# Mutating a minibinder against a glyoxalase-like protein

The target is a glyoxalase-like domain-containing protein from Actinomycetes.

Target sequence: MSRQFQVVIDCHDPDRMAAFWSAALGYQIDPVPGGYDNWMDYQIGQGFAENERVRFAAVYNPRGPERLCFLGVPESKTVKNRLHLDIQATLPDDSLARKIERVDTLVAELRGLGGTARRTGRERGQYFVTMTDVEGNEFCVH

Starting binder: REKPADITPAELQEIAFAYSGGNIFFNYLAFLFRQIVAEGNPAEYFENYADPETLRQYIDFLRRYARRVKRERQREIARWLLERLEDYERSQ

Folding the sequences together gives this model.
């Protein structure tokens, strides 16, 4: 039996994180259900107590089951994250030149959204860039 | 049943979110619903993404949801989805 999962990322600003990762993955912003204006109003309408409510945003793959959730927390990131995402921005049969072009195009877009490029690697026909998102979480594009 | 016009991702997500009881693990069910809307049947989902026994659980949930939901639009969508799953179950 295979188990289903989704990724949850604790952060300071769920909406800003969702905007960044929506662009990074080509995912859609989760709409708020039930005609509510925002996720906080939804939780209030569902009867969540004040200490049960969380700042929240999410993005989903419109073409698959993948979803990232962003939960607001007061703590700052102070150390390297122990898990990171690897974004496949290239096709297996792309030439190295095409891989560089595709990766650099996405990296430039993400830098415009507040991401930071940290390191570039090129080994054995692979090309990748390590980045941090708008809250300093490390990830790779390749 | 006739497929409701212009079903949105938000409408599907609302139904899927209700299955989880407010829990965030509704992403697979929301995906199933999007597949049914796009393709008219759930076969690919149950072949690739879920344990076959979840089919009965989803059917039982949709029956309860359609009975309880106050908004007619959501009931209409839920009943259409339910019929698609029941048809699939019969074909197995």
């Amino acid at each position: 039996m295979s188990r289903q999962f989704q990724v949850v990322i604790d952060c300071h600003d769920p909406d800003r994180m969702a905007a960044f990762w929506s662009a990074a993955l080509g995912y859609q912003i989760d709409p708020v259900p039930g005609g509510y204006d925002n996720w906080m109003d939804y939780q209030i309408g569902q009867g969540f107590a004040e200490n049960e409510r969380v700042r929240f945003a999410a993005v989903y793959n419109p073409r698959g089951p993948e979803r990232l959730c962003f939960l607001g927390v007061p703590e700052s990131k102070t150390v390297k994250n122990r898990l990171h995402l690897d974004i496949q921005a290239t096709l297996p049969d792309d030439s190295l030149a095409r891989k560089i072009e595709r990766v650099d195009t996405l990296v430039a877009e993400l830098r415009g959204l507040g991401g930071t490029a940290r390191r570039t690697g090129r080994e054995r026909g692979q090309y990748f860039v390590t980045m941090t998102d708008v809250e300093g979480n490390e990830f790779c594009v390749h | 049943r006739e497929k409701p016009a212009d079903i949105t991702p938000a409408e599907l997500q609302e139904i899927a979110f209700a299955y989880s009881g407010g829990n965030i693990f509704f992403n697979y069910l929301a995906f199933l619903f999007r597949q049914i809307v796009a393709e008219g049947n759930p076969a690919e989902y149950f072949e690739n993404y879920a344990d076959p026994e979840t089919l009965r659980q989803y059917i039982d949930f949709l029956r309860r949801y359609a009975r309880r939901v106050k908004r007619e639009r959501q009931r209409e969508i839920a009943r259409w989805l339910l019929e698609r799953l029941e048809d699939y179950e019969r074909s197995q």

Every structure and binding outcome described here is a computational prediction, not a measurement.

## 1. Phe26 to Gly

Binder loop residue Phe26 rests against target Arg67. The glycine mutant is predicted to bind more weakly than the reference (the best design so far, here the starting binder). The model cannot place it reliably on the target, perhaps because glycine loosens the loop.

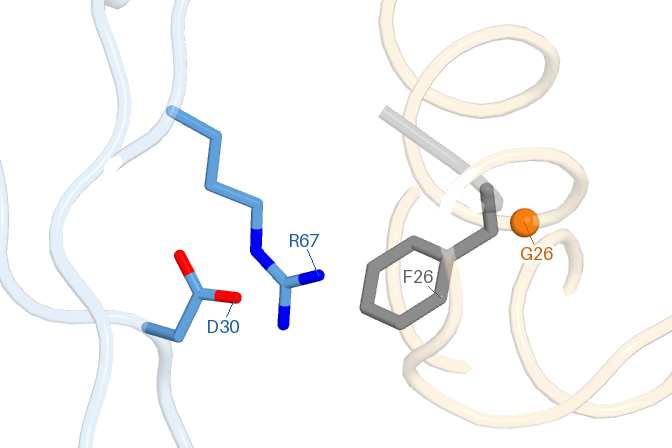
Phe26 to Gly near target Asp30 and Arg67, with the old side chain gray, the new residue orange and target residues blue. Dashes in these pictures mark polar contacts in a single prediction; only those that persist from model to model count as bonds in the text.

## 2. Phe26 to His

Histidine puts a smaller, polar ring in place of the same Phe26 beside target Arg67. Predicted binding is essentially unchanged, and the reference stays. His26 makes no lasting target contact, suggesting that having a side chain here matters more than touching Arg67.

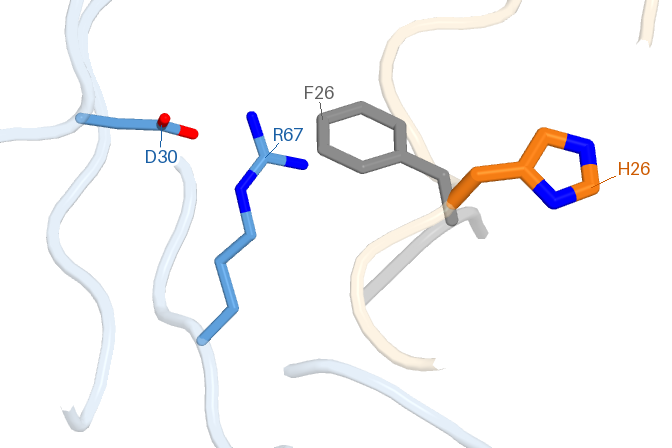
Phe26 to His near target Asp30 and Arg67.

## 3. Ala50 to Ser

Ala50, in a binder loop, only grazes target Gln4. Serine brings neither a predicted gain nor a loss. It finds no consistent partner, while binder Ile24 loses its backbone hydrogen bond to target Arg67 and binder Phe25 leaves target Gln6, apparently at little cost.

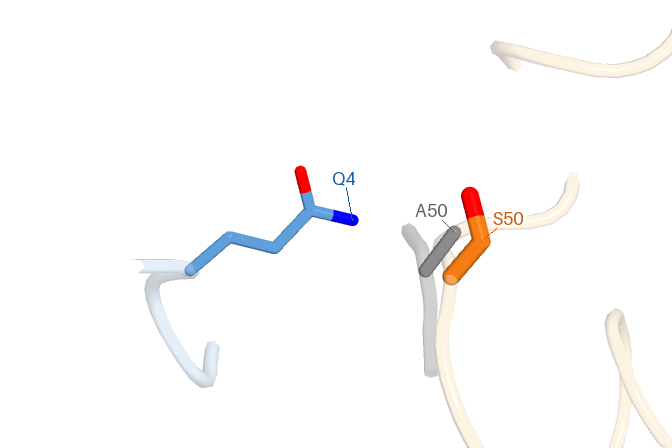
Ala50 to Ser beside target Gln4.

## 4. Tyr58 to Leu

Tyr58, in the binder's fourth helix, has no regular contact with the target. With leucine, the design is less likely to bind, by the model. Leu58 has none either, so contacts do not explain this; tyrosine may support the binder's fold.

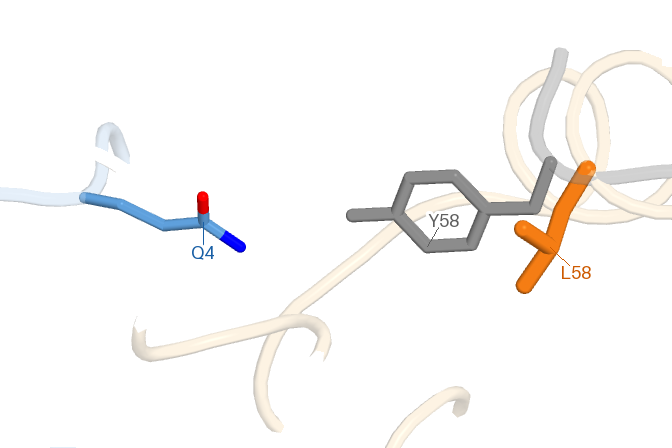
Tyr58 to Leu, shown with target Gln4.

## 5. Arg34 to Gln

From the binder's second helix, Arg34 lies against target Tyr60 and hydrogen-bonds to the target backbone at Asn61 and Gly64. Glutamine gives a predicted loss. It merely brushes Tyr60, probably being too short to reach that backbone. Binder Gln13 also loses its hydrogen bond to target Pro31.

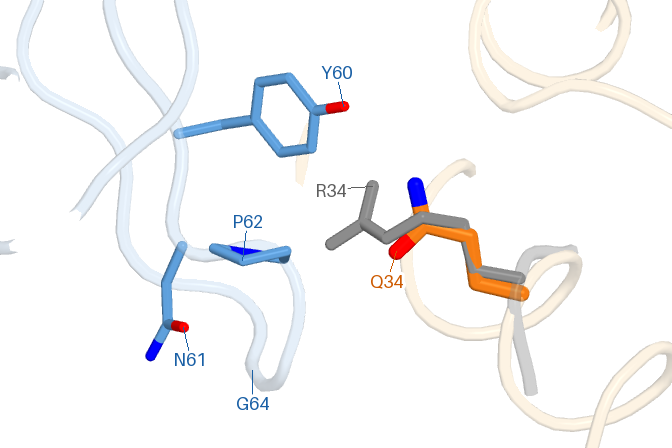
Arg34 to Gln with target Tyr60, Asn61, Pro62 and Gly64.

## 6. Phe25 to Val

Binder loop residue Phe25 leans on target Gln6. The valine mutant is predicted to bind about as well as the reference. Val25 holds no target contact, so the ring seems to contribute little in this design.

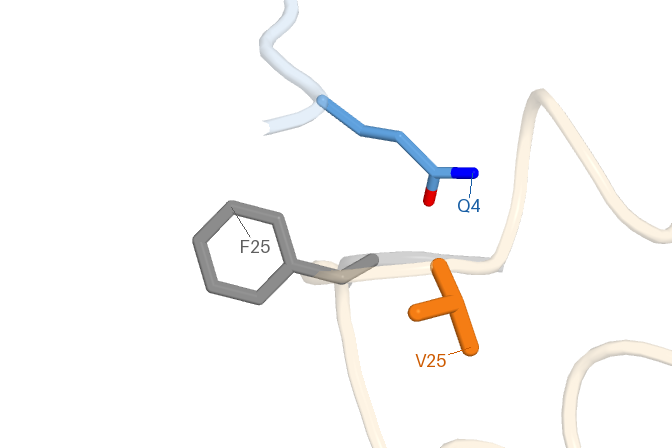
Phe25 to Val near target Gln4, with the old binder overlaid on the new pose.

## 7. Glu14 to Thr

Glu14, in the binder's first helix, just reaches target Gly34. Threonine leaves predicted binding about level. It skims target Pro33 and Gly34, and the negative charge appears dispensable.

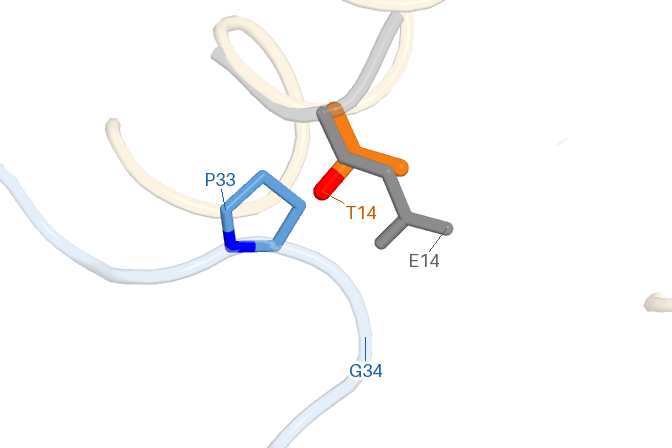
Glu14 to Thr beside target Pro33 and Gly34.

## 8. Glu14 to Asp

Aspartate keeps the charge of binder Glu14 but shortens the side chain that grazes target Gly34. The model sees no real difference, so glutamate stays. Asp14 hydrogen-bonds to the Gly34 backbone, a bond that may only replace one to water.

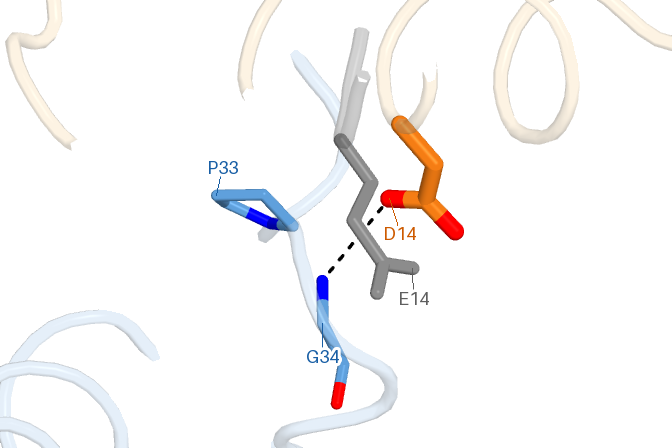
Glu14 to Asp beside target Pro33 and Gly34.

## 9. Tyr45 to Ser

Tyr45, in the binder's third helix, hydrogen-bonds to target Gln4. The serine mutant is a poorer predicted binder. Ser45 keeps a hydroxyl but loses the contact, probably for lack of reach. The bond from binder Gln13 to target Pro31 disappears too.

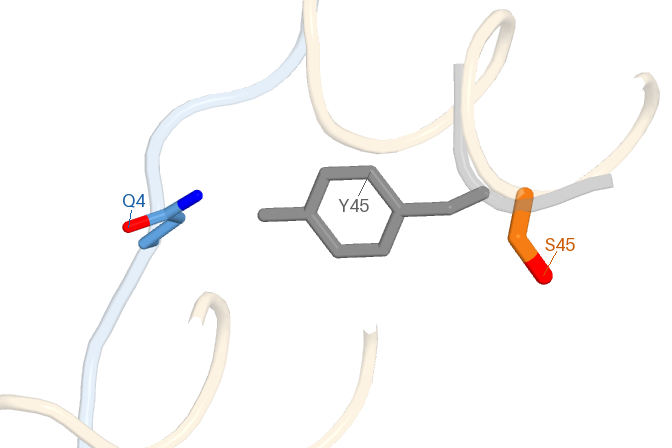
Tyr45 to Ser with target Gln4.

## 10. Gln13 to Leu

Gln13, in the binder's first helix, sits against target Pro31 and hydrogen-bonds to its backbone. The leucine mutant is predicted to bind far more tightly and becomes the reference.

Leu13 gives up that bond and packs against target Asp30. The binder's loop also resettles: Ile24 meets target Tyr42, and Phe25 exchanges packing against target Gln6 for a backbone hydrogen bond to it, while reaching target Val8. Binder Phe26 leaves target Arg67, and binder Asn27 loses its bond to target Pro65. The gain plausibly reflects both nonpolar packing by leucine and a better-seated loop.

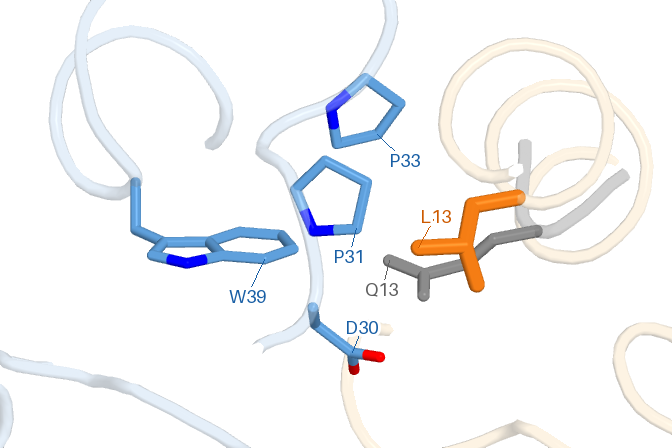
Gln13 to Leu among target Asp30, Pro31, Pro33 and Trp39.

## 11. Phe17 to Val

In the new reference, Phe17 of the first helix lies against target Pro33 and Trp39. Valine is a predicted loss. It only brushes target Tyr42, and binder Leu13 shifts from target Asp30 to Trp39. New contacts from binder Asn27 and Tyr28 to target Pro65 apparently cannot replace the ring.

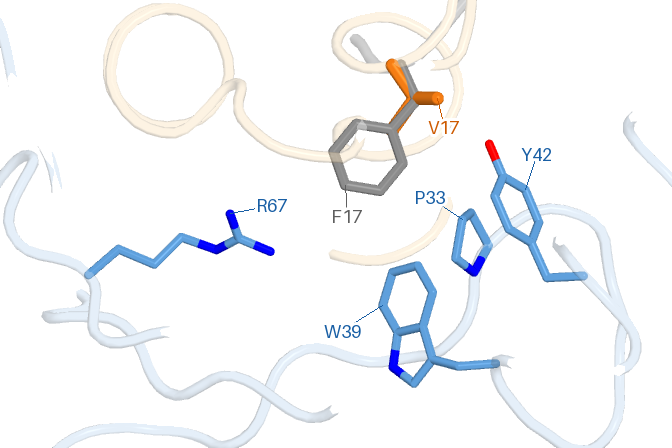
Phe17 to Val with target Pro33, Trp39, Tyr42 and Arg67.

## 12. Glu14 to Lys

Lysine reverses the charge of binder Glu14, which now lightly touches target Pro33 and Gly34. By the model, this mutant is far less likely to bind. Lys14 makes the same faint contacts, so they offer no explanation. Since threonine and aspartate are tolerated, albeit in the earlier reference, positive charge may be the problem.

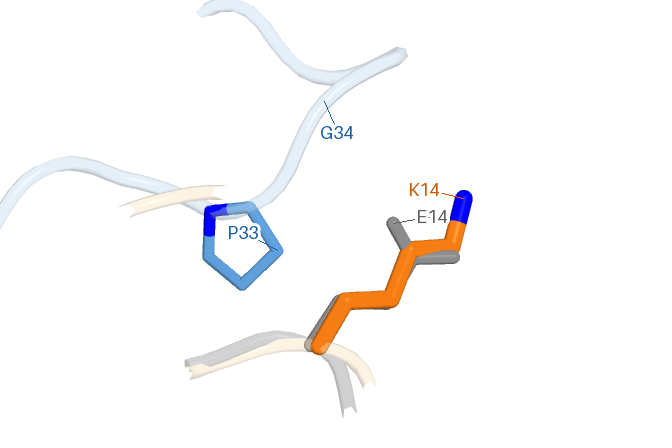
Glu14 to Lys beside target Pro33 and Gly34.

## 13. Phe17 to Leu

Leucine, larger than valine, replaces the binder ring that meets target Pro33 and Trp39. The mutant is predicted to bind more weakly. Yet Leu17 keeps both partners and adds target Tyr42, while binder Leu13 gains Trp39. Contacts alone do not account for the loss; a flat aromatic ring may fit better than either branched side chain.

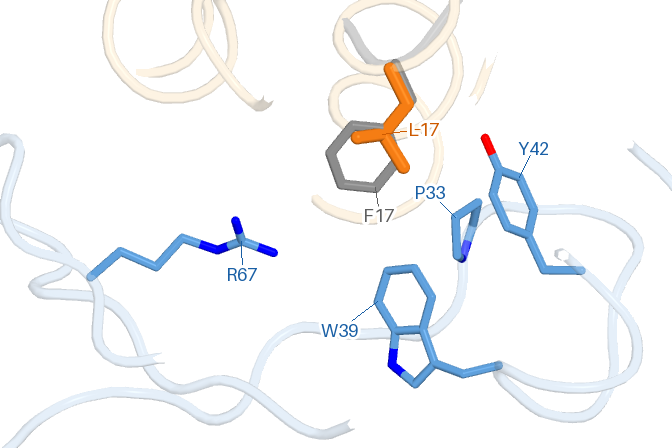
Phe17 to Leu with target Pro33, Trp39, Tyr42 and Arg67.

## 14. Gly21 to Thr

Binder loop residue Gly21 skims target Gln46 and Phe48. Threonine makes a poorer predicted binder. Thr21 has no stable partner, binder Gly22 loses its backbone bond to target Tyr42, and binder Phe25 leaves target Val8. Although contacts appear elsewhere, the loop probably needs a shape that glycine adopts more easily.

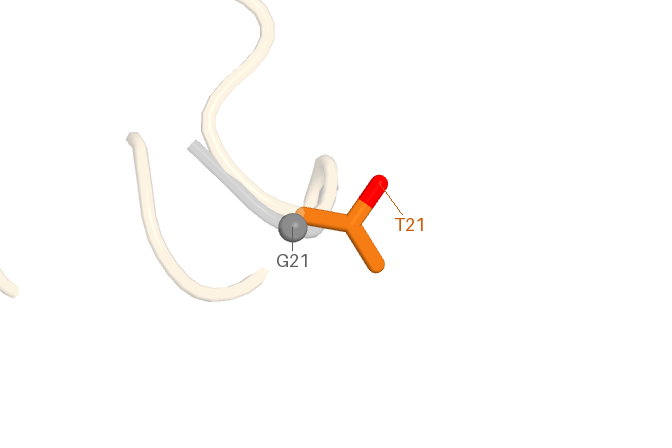
Gly21 to Thr, with no target residue near enough to draw.

## 15. Gly22 to Glu

Next along the binder loop, Gly22 hydrogen-bonds through its backbone to target Tyr42. The result with glutamate is a predicted loss. Glu22 loses that bond and only grazes target Phe48, while binder Ile24 comes away from target Trp39, Tyr42 and Phe56. The added side chain likely distorts the loop, outweighing new contacts by binder Glu14 and Phe26.

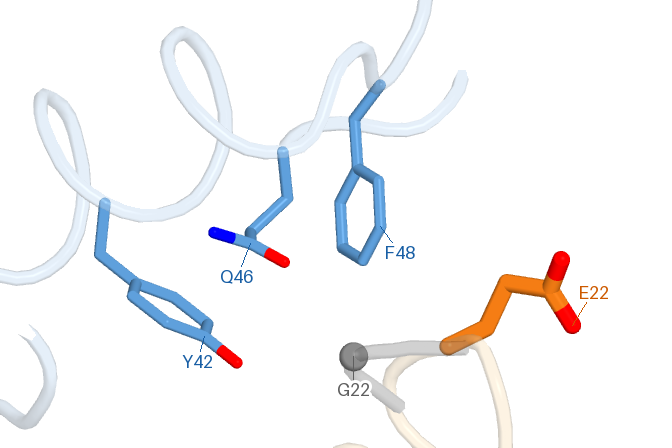
Gly22 to Glu near target Tyr42, Gln46 and Phe48.

## 16. Ala10 to Leu

Ala10, in the binder's first helix, nestles against target Pro31. The leucine mutant is predicted to bind far more weakly. Leu10 touches target Pro31 and Pro33, but binder Leu13 loses target Asp30, suggesting that the extra bulk displaces the helix.

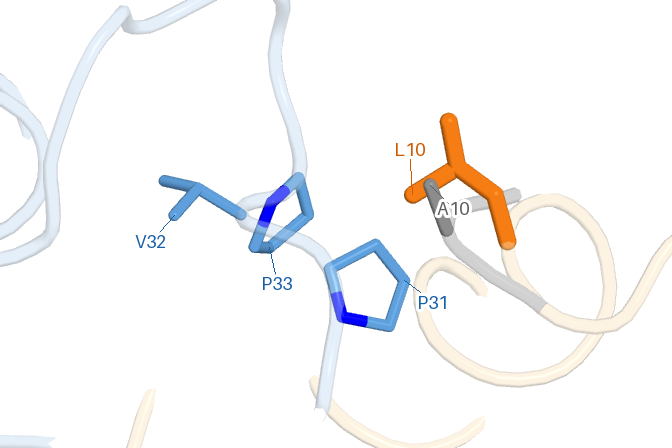
Ala10 to Leu beside target Pro31, Val32 and Pro33.

## 17. Gly21 to Arg

Arginine adds a long, charged side chain where binder Gly21 brushes target Gln46 and Phe48. The model finds this mutant less likely to bind. Arg21 packs against Phe48 and forms a salt bridge with target Glu52. However, among other shifts, binder Gly22 again loses its bond to target Tyr42, and binder Ile24 leaves target Trp39. As with threonine, altered loop shape is the likely cost.

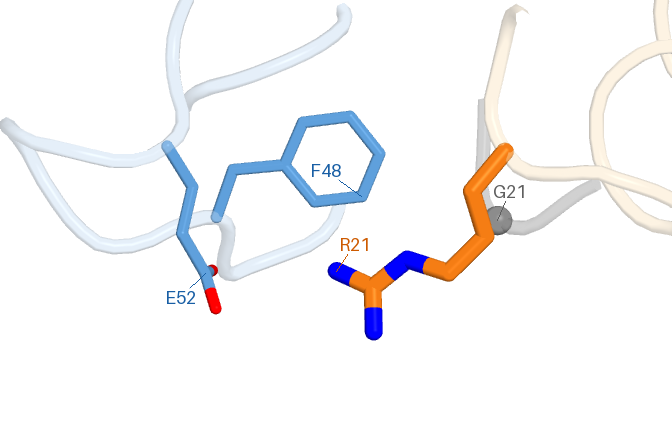
Gly21 to Arg with target Phe48 and Glu52, the old binder overlaid on the new pose.

## 18. Phe25 to Tyr

Binder Phe25 now sits against target Val8, Phe56 and Cys69, with its backbone bonded to target Gln6. Adding tyrosine's hydroxyl causes a large predicted loss. The backbone bond survives, but the ring meets target Leu71 instead of its former partners. That largely nonpolar site probably cannot accommodate the hydroxyl.

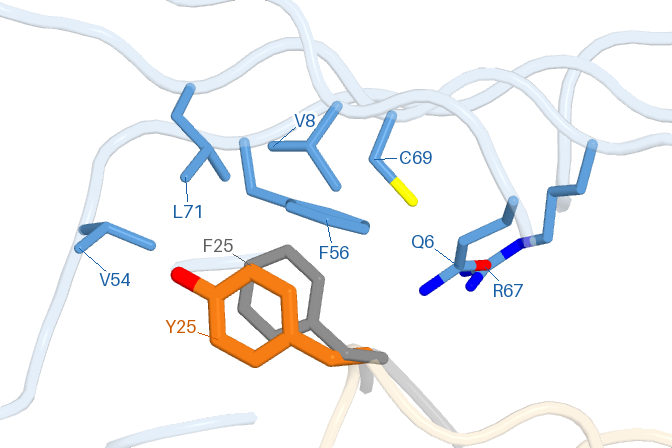
Phe25 to Tyr among target Gln6, Val8, Phe56, Cys69 and Leu71.

## 19. Ile24 to Pro

Binder loop residue Ile24 contacts target Trp39, Tyr42, Gln43 and Phe56, and its backbone hydrogen-bonds to target Arg67. The proline mutant is predicted to bind more tightly and becomes the reference. Pro24 keeps all of these except Gln43. Binder Asn23 now meets target Phe48, and the backbone of binder Tyr49 bonds to target Gln4. Proline restricts backbone rotation and may hold the loop in its bound shape.

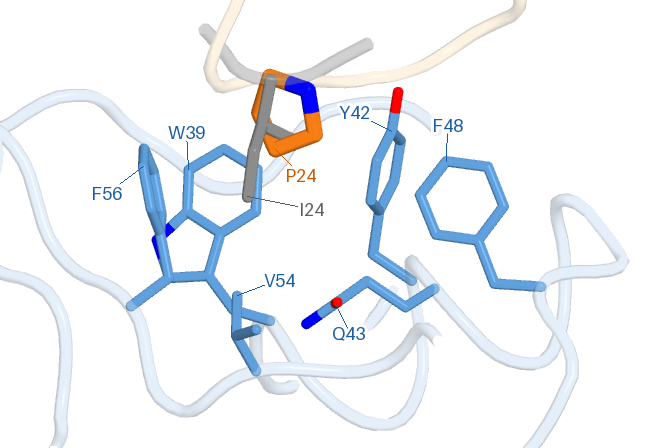
Ile24 to Pro among target Trp39, Tyr42, Gln43, Phe48 and Phe56.

## What this target wants from a binder

The best design carries Gln13 to Leu and Ile24 to Pro. It is a far better predicted binder than the start, with a confidently modelled interface.

Final binder: REKPADITPAELLEIAFAYSGGNPFFNYLAFLFRQIVAEGNPAEYFENYADPETLRQYIDFLRRYARRVKRERQREIARWLLERLEDYERSQ

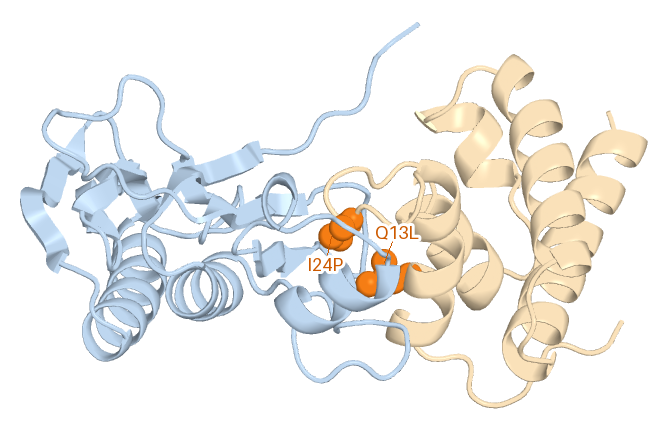
The final complex, with the target pale blue, the binder pale orange and the mutated side chains as orange spheres.

Along the binder's first helix, the predictions favor small Ala10, nonpolar Leu13 and aromatic Phe17, which together cover target Asp30, Pro31, Pro33 and Trp39. In the following loop, they favor glycines at 21 and 22, proline at 24 against the target's aromatic residues, and phenylalanine at 25 against target Val8. This loop's backbone supplies hydrogen bonds to target Gln6, Tyr42 and Arg67.

Elsewhere in the binder, the predictions favor long Arg34 for reaching the target backbone, and keeping Tyr45 and Tyr58, although neither is a steady contact in the final complex.

They argue against added bulk at binder position 10, lysine at 14, smaller aliphatic residues at 17, replacing either loop glycine, tyrosine at 25 and glycine at 26. In these models, an extra hydrogen bond or salt bridge appears to matter less than keeping the helix and loop well seated.